The target was the ATP synthase assembly factor FMC1, a mitochondrial protein from Candida.

Target sequence: MSIFTKQFPNLKQLQKNITQELLKYENSTARSLSKAELEKTRTYYNYLKKVKLSKGEISAIKDIDTKLADLSKDKFQHQAELQNKNSLNGITENITNEKLPHEYKLNNLNNVHQYLKNQREYFELLTRYNPGLLMSQADNVSKTANKVGLEVPN

Starting minibinder: HHSFQMQLMHQILVYMMKIKYKNPERTIKLDYKIFKQVNEEELKDLEEKDKGGELAGEIEAKREEMERGKKEYERQMKENRAIQKILAKQ

Predicted complex (target, then binder):
């Protein structure tokens, strides 16, 4: 009885696993975006600080340092729980409401779950070995940030 | 005939694409804000140094670069909003 139960995960567990993979995708995407935006904004403020210092505008440097300190706060990790609860509920309701044989649902849900998990792990490997891959739209701002960074000697 | 698996994957793909294209609008706006601010400061500096017209070529090149950047921003926003509109019909 317990051995048979361990070999066949129920629909509720597979639904939960699929939902968790979607939340991981959303959180990973949002974290990558927030990190890229933080780095771009930090690089811009450091550039502006260098410009203001070279012109002797010392009072502006305090304002810039205040903005730089504010950038150190990590506010992003809570956004996925609030923003997407209703969207995920819609997907999970479709899974549970389908009138199909139980074994077909289990097999199909398991295939979907394994696909999402493998895709996430694949993208995590790509990001580890190609750090710029998820930042393709950041190329224009990376070029601007590199311009200001290239004007900063060693 | 679409299988349950294929219908579920379609819903998941639409969900993932909505996330992909909702977030880039914020990035496109940030990129343009920084681009605009950097180039406006550089243009102002060139105009202050250009007492006799000797920097007129550099000023015009900078203005052309700023106009290209504005048009690219407008293109990126239009494309992203068009994709979001298509996805909203799913």
């Amino acid at each position: 009885m317990s051995i048979f139960t361990k070999q066949f995960p129920n629909l509720k567990q597979l639904q939960k696993n699929i939902t968790q993979e979607l939340l991981k995708y959303e959180n990973s995407t949002a974290r990558s975006l927030s990190k890229a935006e933080l780095e771009k904004t930090r690089t811009y403020y450091n550039y502006l600080k260098k410009v203001k210092l070279s012109k002797g505008e010392i009072s502006a440097i305090k304002d810039i340092d205040t903005k730089l300190a504010d950038l150190s706060k990590d506010k992003f990790q809570h956004q996925a729980e609030l923003q997407n609860k209703n969207s995920l509920n819609g997907i999970t309701e479709n899974i549970t409401n389908e009138k199909l044989p139980h074994e077909y649902k289990l097999n199909n849900l398991n295939n979907v779950h394994q696909y999402l998990k493998n895709q996430r792990e694949y993208f995590e490997l790509l990001t580890r070995y190609n750090p710029g891959l998820l930042m393709s739209q950041a190329d224009n701002v990376s070029k601007t940030a590199n311009k200001v960074g290239l004007e900063v000697p060693n | 005939h679409h299988s349950f698996q294929m219908q579920l994957m379609h819903q998941i793909l639409v969900y993932m694409m909505k996330i992909k294209y909702k977030n880039p609008e914020r990035t496109i706006k940030l990129d343009y804000k920084i681009f605009k601010q950097v180039n406006e400061e550089e243009l102002k500096d060139l105009e202050e140094k250009d007492k006799g017209g000797e920097l007129a070529g550099e000023i015009e090149a900078k203005r052309e670069e700023m106009e290209r950047g504005k048009k690219e921003y407008e293109r990126q926003m239009k494309e992203n909003r068009a994709i979001q509109k298509i996805l909203a019909k799913q």

All structures and binding outcomes here were predicted from modelled interfaces, not measured.

## Design 1: F4Y, N23F

Swapping in F4Y and N23F left predicted affinity about level. Binder F23 extended beyond target L33 to E26, T29, A30 and H78, but Y4 gave up target K105 and N108 as the pose shifted. Gain and loss may have cancelled, and the starting design remained the current lead.

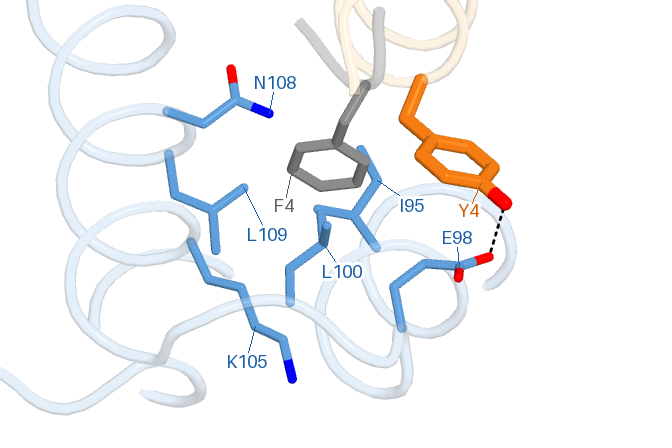
F4Y near target E98, L100, K105 and N108, with the old side chain gray, the new one orange and target residues blue. In every panel, a dashed line is a polar contact in that particular model; a bond that most other predictions lack is treated as absent in the text.

## Design 2: M16I, E42Y, D45E

M16I, E42Y and D45E were together predicted to impair binding. Binder I16 still lay against target L22 and Y25, but without methionine's backbone hydrogen bond to Y25. Y42 lost glutamate's hydrogen bond to target Y47. A new salt bridge from E45 to target K55 apparently could not compensate.

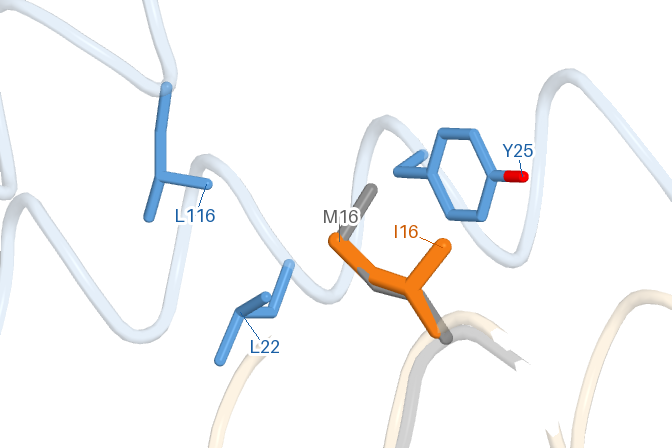
M16I beside target L22, Y25 and L116.

## Design 3: M9I, Y15L, F35S

With M9I, Y15L and F35S, predicted affinity fell. Binder Y15 had rested among target L22, S87, L88 and I91 and hydrogen-bonded to E26, whereas leucine reached only N84. I9 lost methionine's hold on target V112 and Y115, and the pose moved. Position 35 had no lasting contact either way, so the two vacated, largely nonpolar sites were the likelier cause.

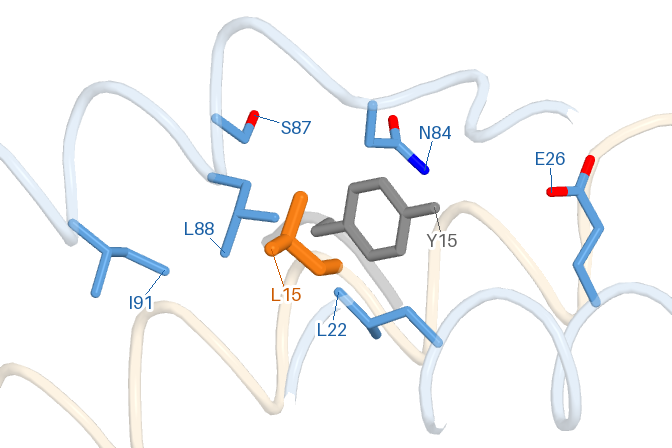
Y15L among target L22, E26, S87, L88 and I91.

## Design 4: L8A, R26K

The pair L8A and R26K was expected to hurt. Binder K26 preserved arginine's salt bridge to target E37, while A8 kept target I95 but no longer reached V112. Alanine was probably too small for this hydrophobic site.

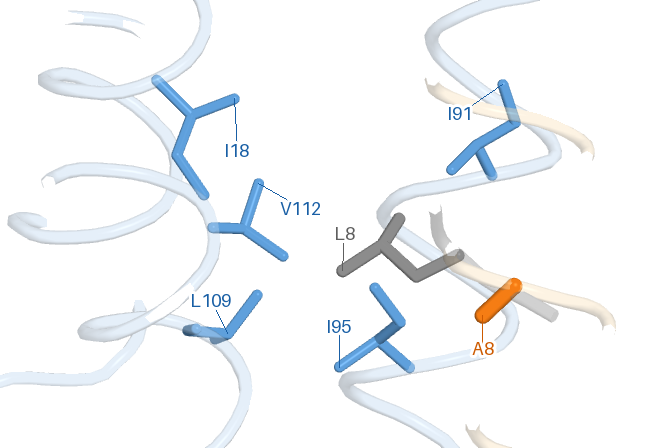
L8A near target I95, L109 and V112.

## Design 5: K20Q, Q37G

K20Q and Q37G were predicted to improve binding, and this design became the current lead. Binder K20 had only grazed target Y25, whereas glutamine lay against it and formed a hydrogen bond. G37 surrendered both packing and a hydrogen bond with target Y44. The new contact at Y25 was a plausible source of the gain, although neither swap was tested alone.

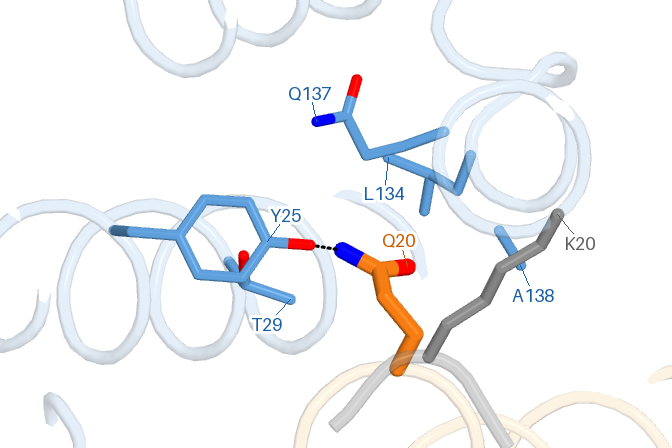
K20Q near target Y25, T29 and A138.

## Design 6: L13A, N23K

L13A with N23K made little difference to predicted binding. Binder A13 lost leucine's contact with target Y115, while K23 added target T29 to the existing contact with L33. Both positions appeared tolerant, and the current lead stood.

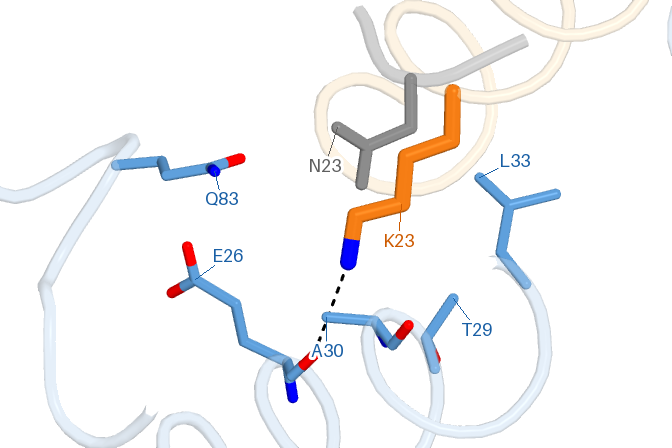
N23K beside target T29 and L33.

## Design 7: P24G, Q76L

Predicted affinity rose with P24G and Q76L, and both were carried forward. Direct contacts did not explain this: binder G24 only brushed target Q137, and position 76, on the second helix, had no stable target contact before or after. Removing a rigid proline may have let the first helix settle differently, since binder M17 gained contact with target A145.

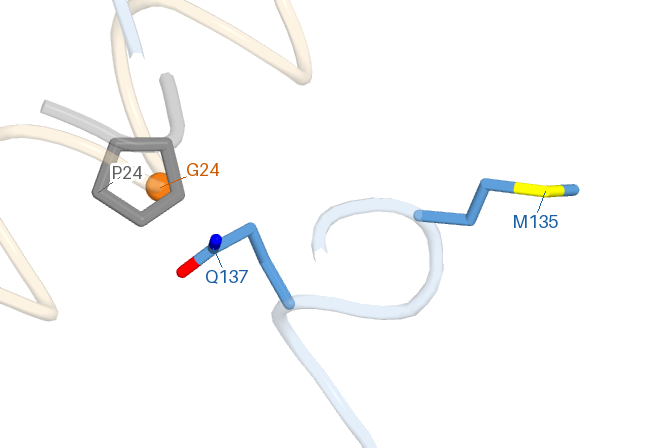
P24G near target M135 and Q137.

## Design 8: I12P, E42M

I12P and E42M were expected to reduce affinity sharply, and the complex could not be modelled reliably. Binder I12 had nestled against target L22, I91 and L116, while E42 had scarcely met target Y47. Proline was the likelier culprit, since it both removes hydrophobic bulk and interrupts a helix's backbone hydrogen bonds.

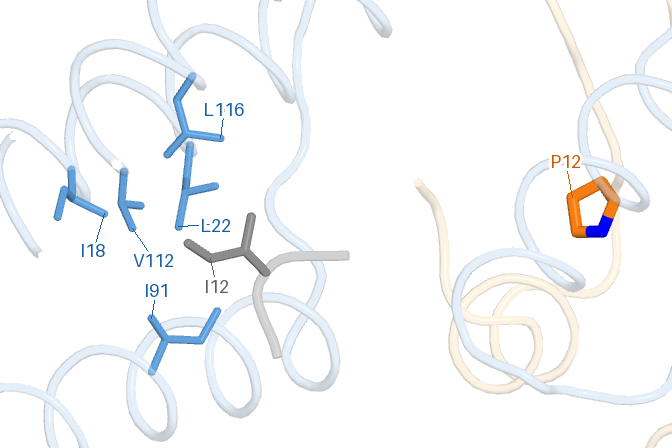
I12P laid onto the earlier design's pose, among target L22, I91 and L116.

## Design 9: F4L, L13S, I83V

After F4L, L13S and I83V, predicted affinity was essentially unchanged. Binder L4 retained target I95, E98 and L100 and exchanged N108 for Y104, suggesting that an aromatic ring was optional there. S13 largely withdrew from target T144 and V148, and V83 from V152 and P153, at little apparent cost. These swaps were not retained.

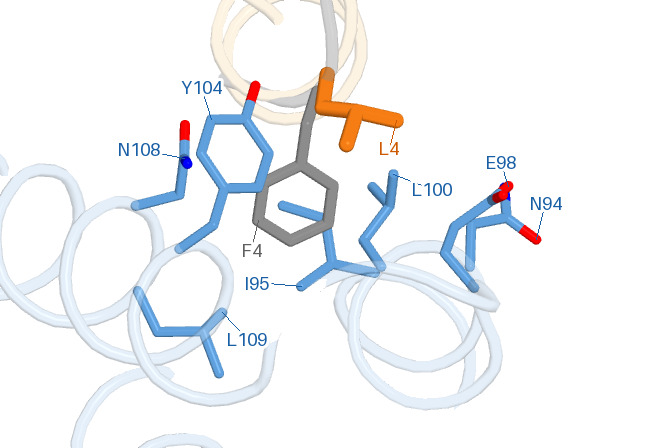
F4L near target I95, E98, L100 and Y104.

## Design 10: Y15F, I19V, L30Q

Y15F, I19V and L30Q were expected to enhance affinity and became part of the current lead. Binder F15 occupied tyrosine's site without its hydrogen bond to target E26, and V19 kept isoleucine's contacts with target Y25 and E26. Q30 still lay along target E37 and K40, but added hydrogen bonds to T41 and the E37 backbone. An amide plausibly suited this polar patch better than leucine.

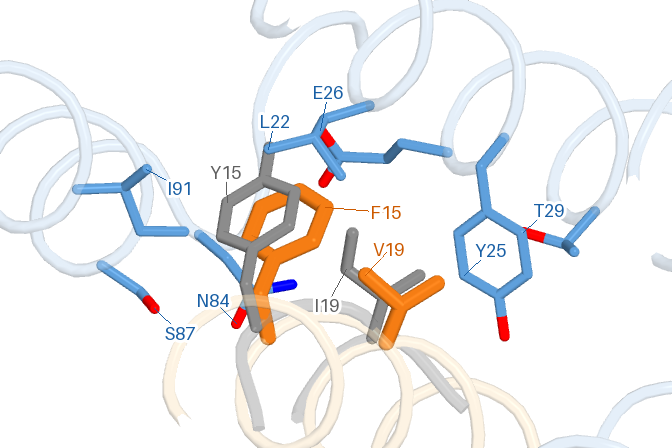
Y15F and I19V near target L22, Y25, E26, S87 and I91.

## Design 11: F15Y, N23K

F15Y and N23K were predicted to leave binding much as it was. Binder Y15 recovered the hydrogen bond to target E26 but lost L88, and K23 again added target T29. Either ring seemed acceptable at position 15, pointing tentatively to I19V or L30Q as the source of the preceding gain. The current lead kept phenylalanine.

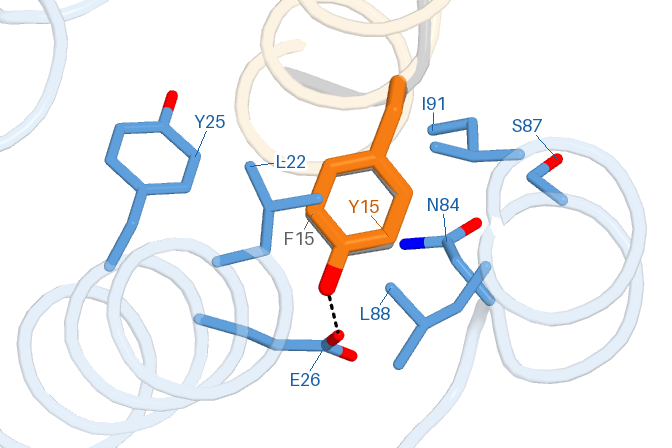
F15Y among target L22, E26, S87, L88 and I91.

## Design 12: L13Q, Q20E, Q30E

Predicted affinity fell when L13Q, Q20E and Q30E were combined. The pose shifted, binder Q13 left target T144 and V148, and E20 lost the hydrogen bond to target Y25. E30 lost both of glutamine's hydrogen bonds, perhaps because a carboxylate cannot donate to a backbone carbonyl and would be repelled by target E37. Position 13 had tolerated other swaps, making the new acids more suspect.

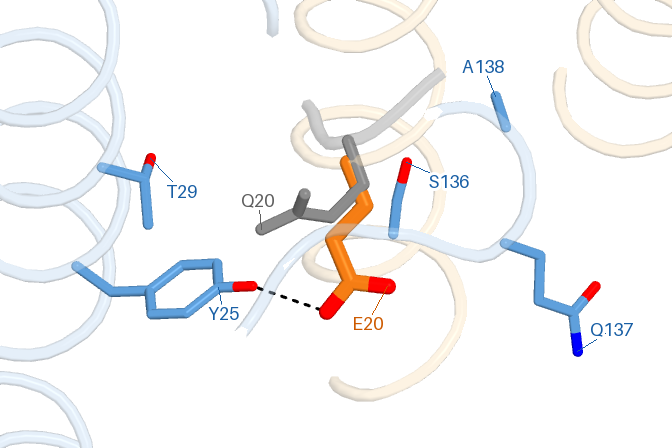
Q20E near target Y25, T29 and A138.

## Design 13: Q5K, Q20K

Two lysine swaps, Q5K and Q20K, were predicted to impair binding. Binder Q5 had touched target N108 and hydrogen-bonded to N111, but lysine only skimmed N108. K20 lost target Y25 and A138, and the pose changed. Neutral amides may have fitted these uncharged partners better, though the blame could not be divided.

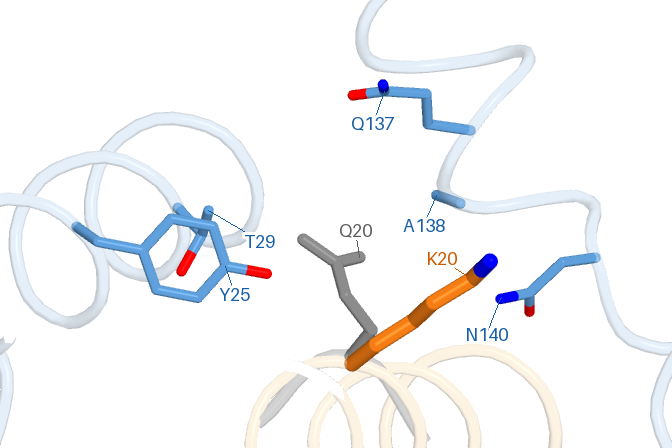
Q20K near target Y25, Q137 and A138.

## Design 14: Q5E, K18P, Y21K

Q5E, K18P and Y21K brought a steep fall in predicted affinity. Binder E5 kept target N108 but lost N111. K18 had only lightly touched target N84 and S87, and Y21 likewise V152 and P153, so losing those contacts explained little. More probably, proline distorted the binding helix: the pose shifted and binder Q11 lost its hydrogen bond to target N94.

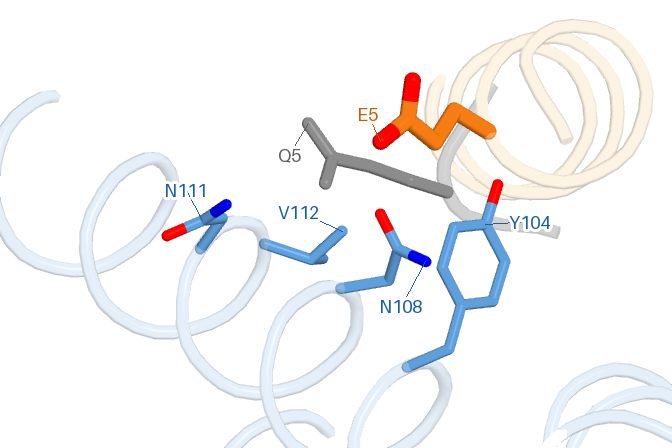
Q5E near target N108 and N111.

## Design 15: I12N, Y21F, E41M

The combination of I12N, Y21F and E41M was expected to hurt severely, and it yielded no trustworthy pose. Asparagine put a polar group where binder I12 had met target L22 and L116, and methionine could not reproduce binder E41's salt bridges to target K52 and K55. Either could have mattered more than the conservative swap at peripheral position 21.

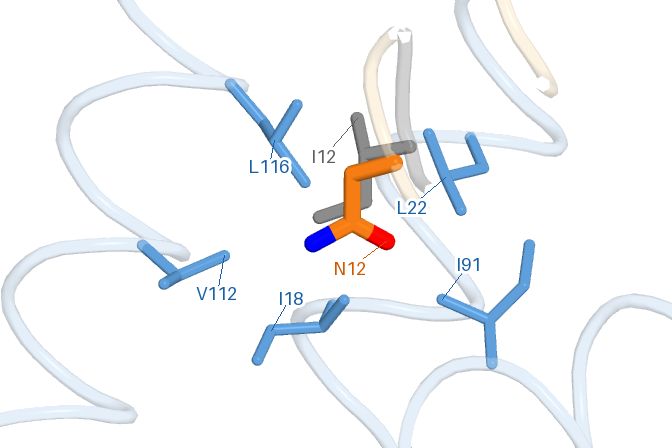
I12N among target L22, I91, V112 and L116.

## Design 16: L8F, V14A

L8F and V14A were expected to reduce affinity. Binder F8 added target I18, I91 and L109 to leucine's contacts, while position 14 remained marginal to target L150. Nearby, however, binder F4 lost target L109 and Q5 lost its hydrogen bond to target N111. The larger ring may have crowded its neighbours.

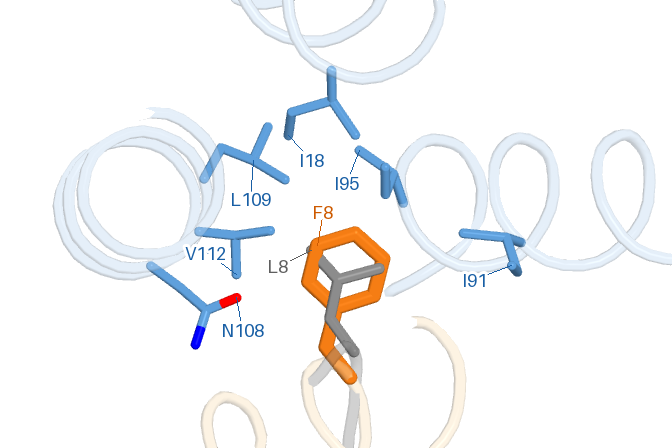
L8F among target I18, I91, I95, L109 and V112.

## Design 17: Q20R, K22A

With Q20R and K22A, predicted affinity held roughly steady, and the current lead stayed. Binder R20 lost target Y25 and A138, while A22, like lysine, hardly met target Q83. The contacts did not explain this tolerance, which suggested that glutamine's hydrogen bond to Y25 was dispensable.

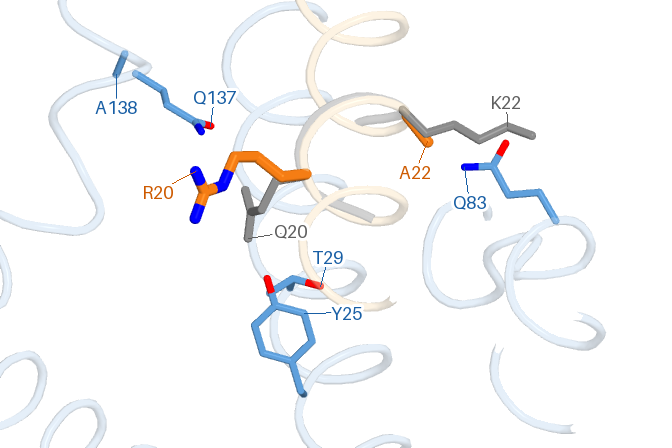
Q20R and K22A near target Y25, T29, Q83 and A138.

## The final binder

Design 10 was the best overall, carrying Y15F, I19V, K20Q, P24G, L30Q, Q37G and Q76L. Its interface was modelled confidently, and it was predicted to bind far better than the starting design.

Final sequence: HHSFQMQLMHQILVFMMKVQYKNGERTIKQDYKIFKGVNEEELKDLEEKDKGGELAGEIEAKREEMERGKKEYERLMKENRAIQKILAKQ

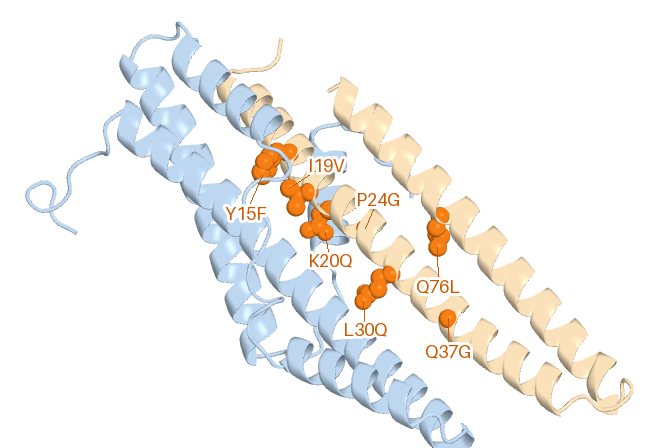
The final complex, with the target pale blue, the binder pale orange and side chains that differ from the start as orange spheres.

The predictions favored an intact first helix with a well-fitted hydrophobic face, although swaps were always combined and individual preferences remained inferences. That face comprised binder F4 or L4 against target I95 and L100, L8 and M9 around target V112, I12 against target L22 and L116, phenylalanine or tyrosine at 15 beside target I91, and M16 on target Y25.

Polar contacts bordered this face. The favored binder had glutamines at 5, 11, 20 and 30, facing target N111, N94, Y25 and T41 respectively, with arginine apparently tolerated at 20. Complementary charges joined binder R26 to target E37, D31 to target K40, and E41 and E48 to target K55. Binder positions 13 and 23 allowed more variety.

The predictions argued against proline at binder positions 12 or 18, a polar residue at 12, shrinking or enlarging L8, leucine at 15, charges at 5, and acids at 20 and 30.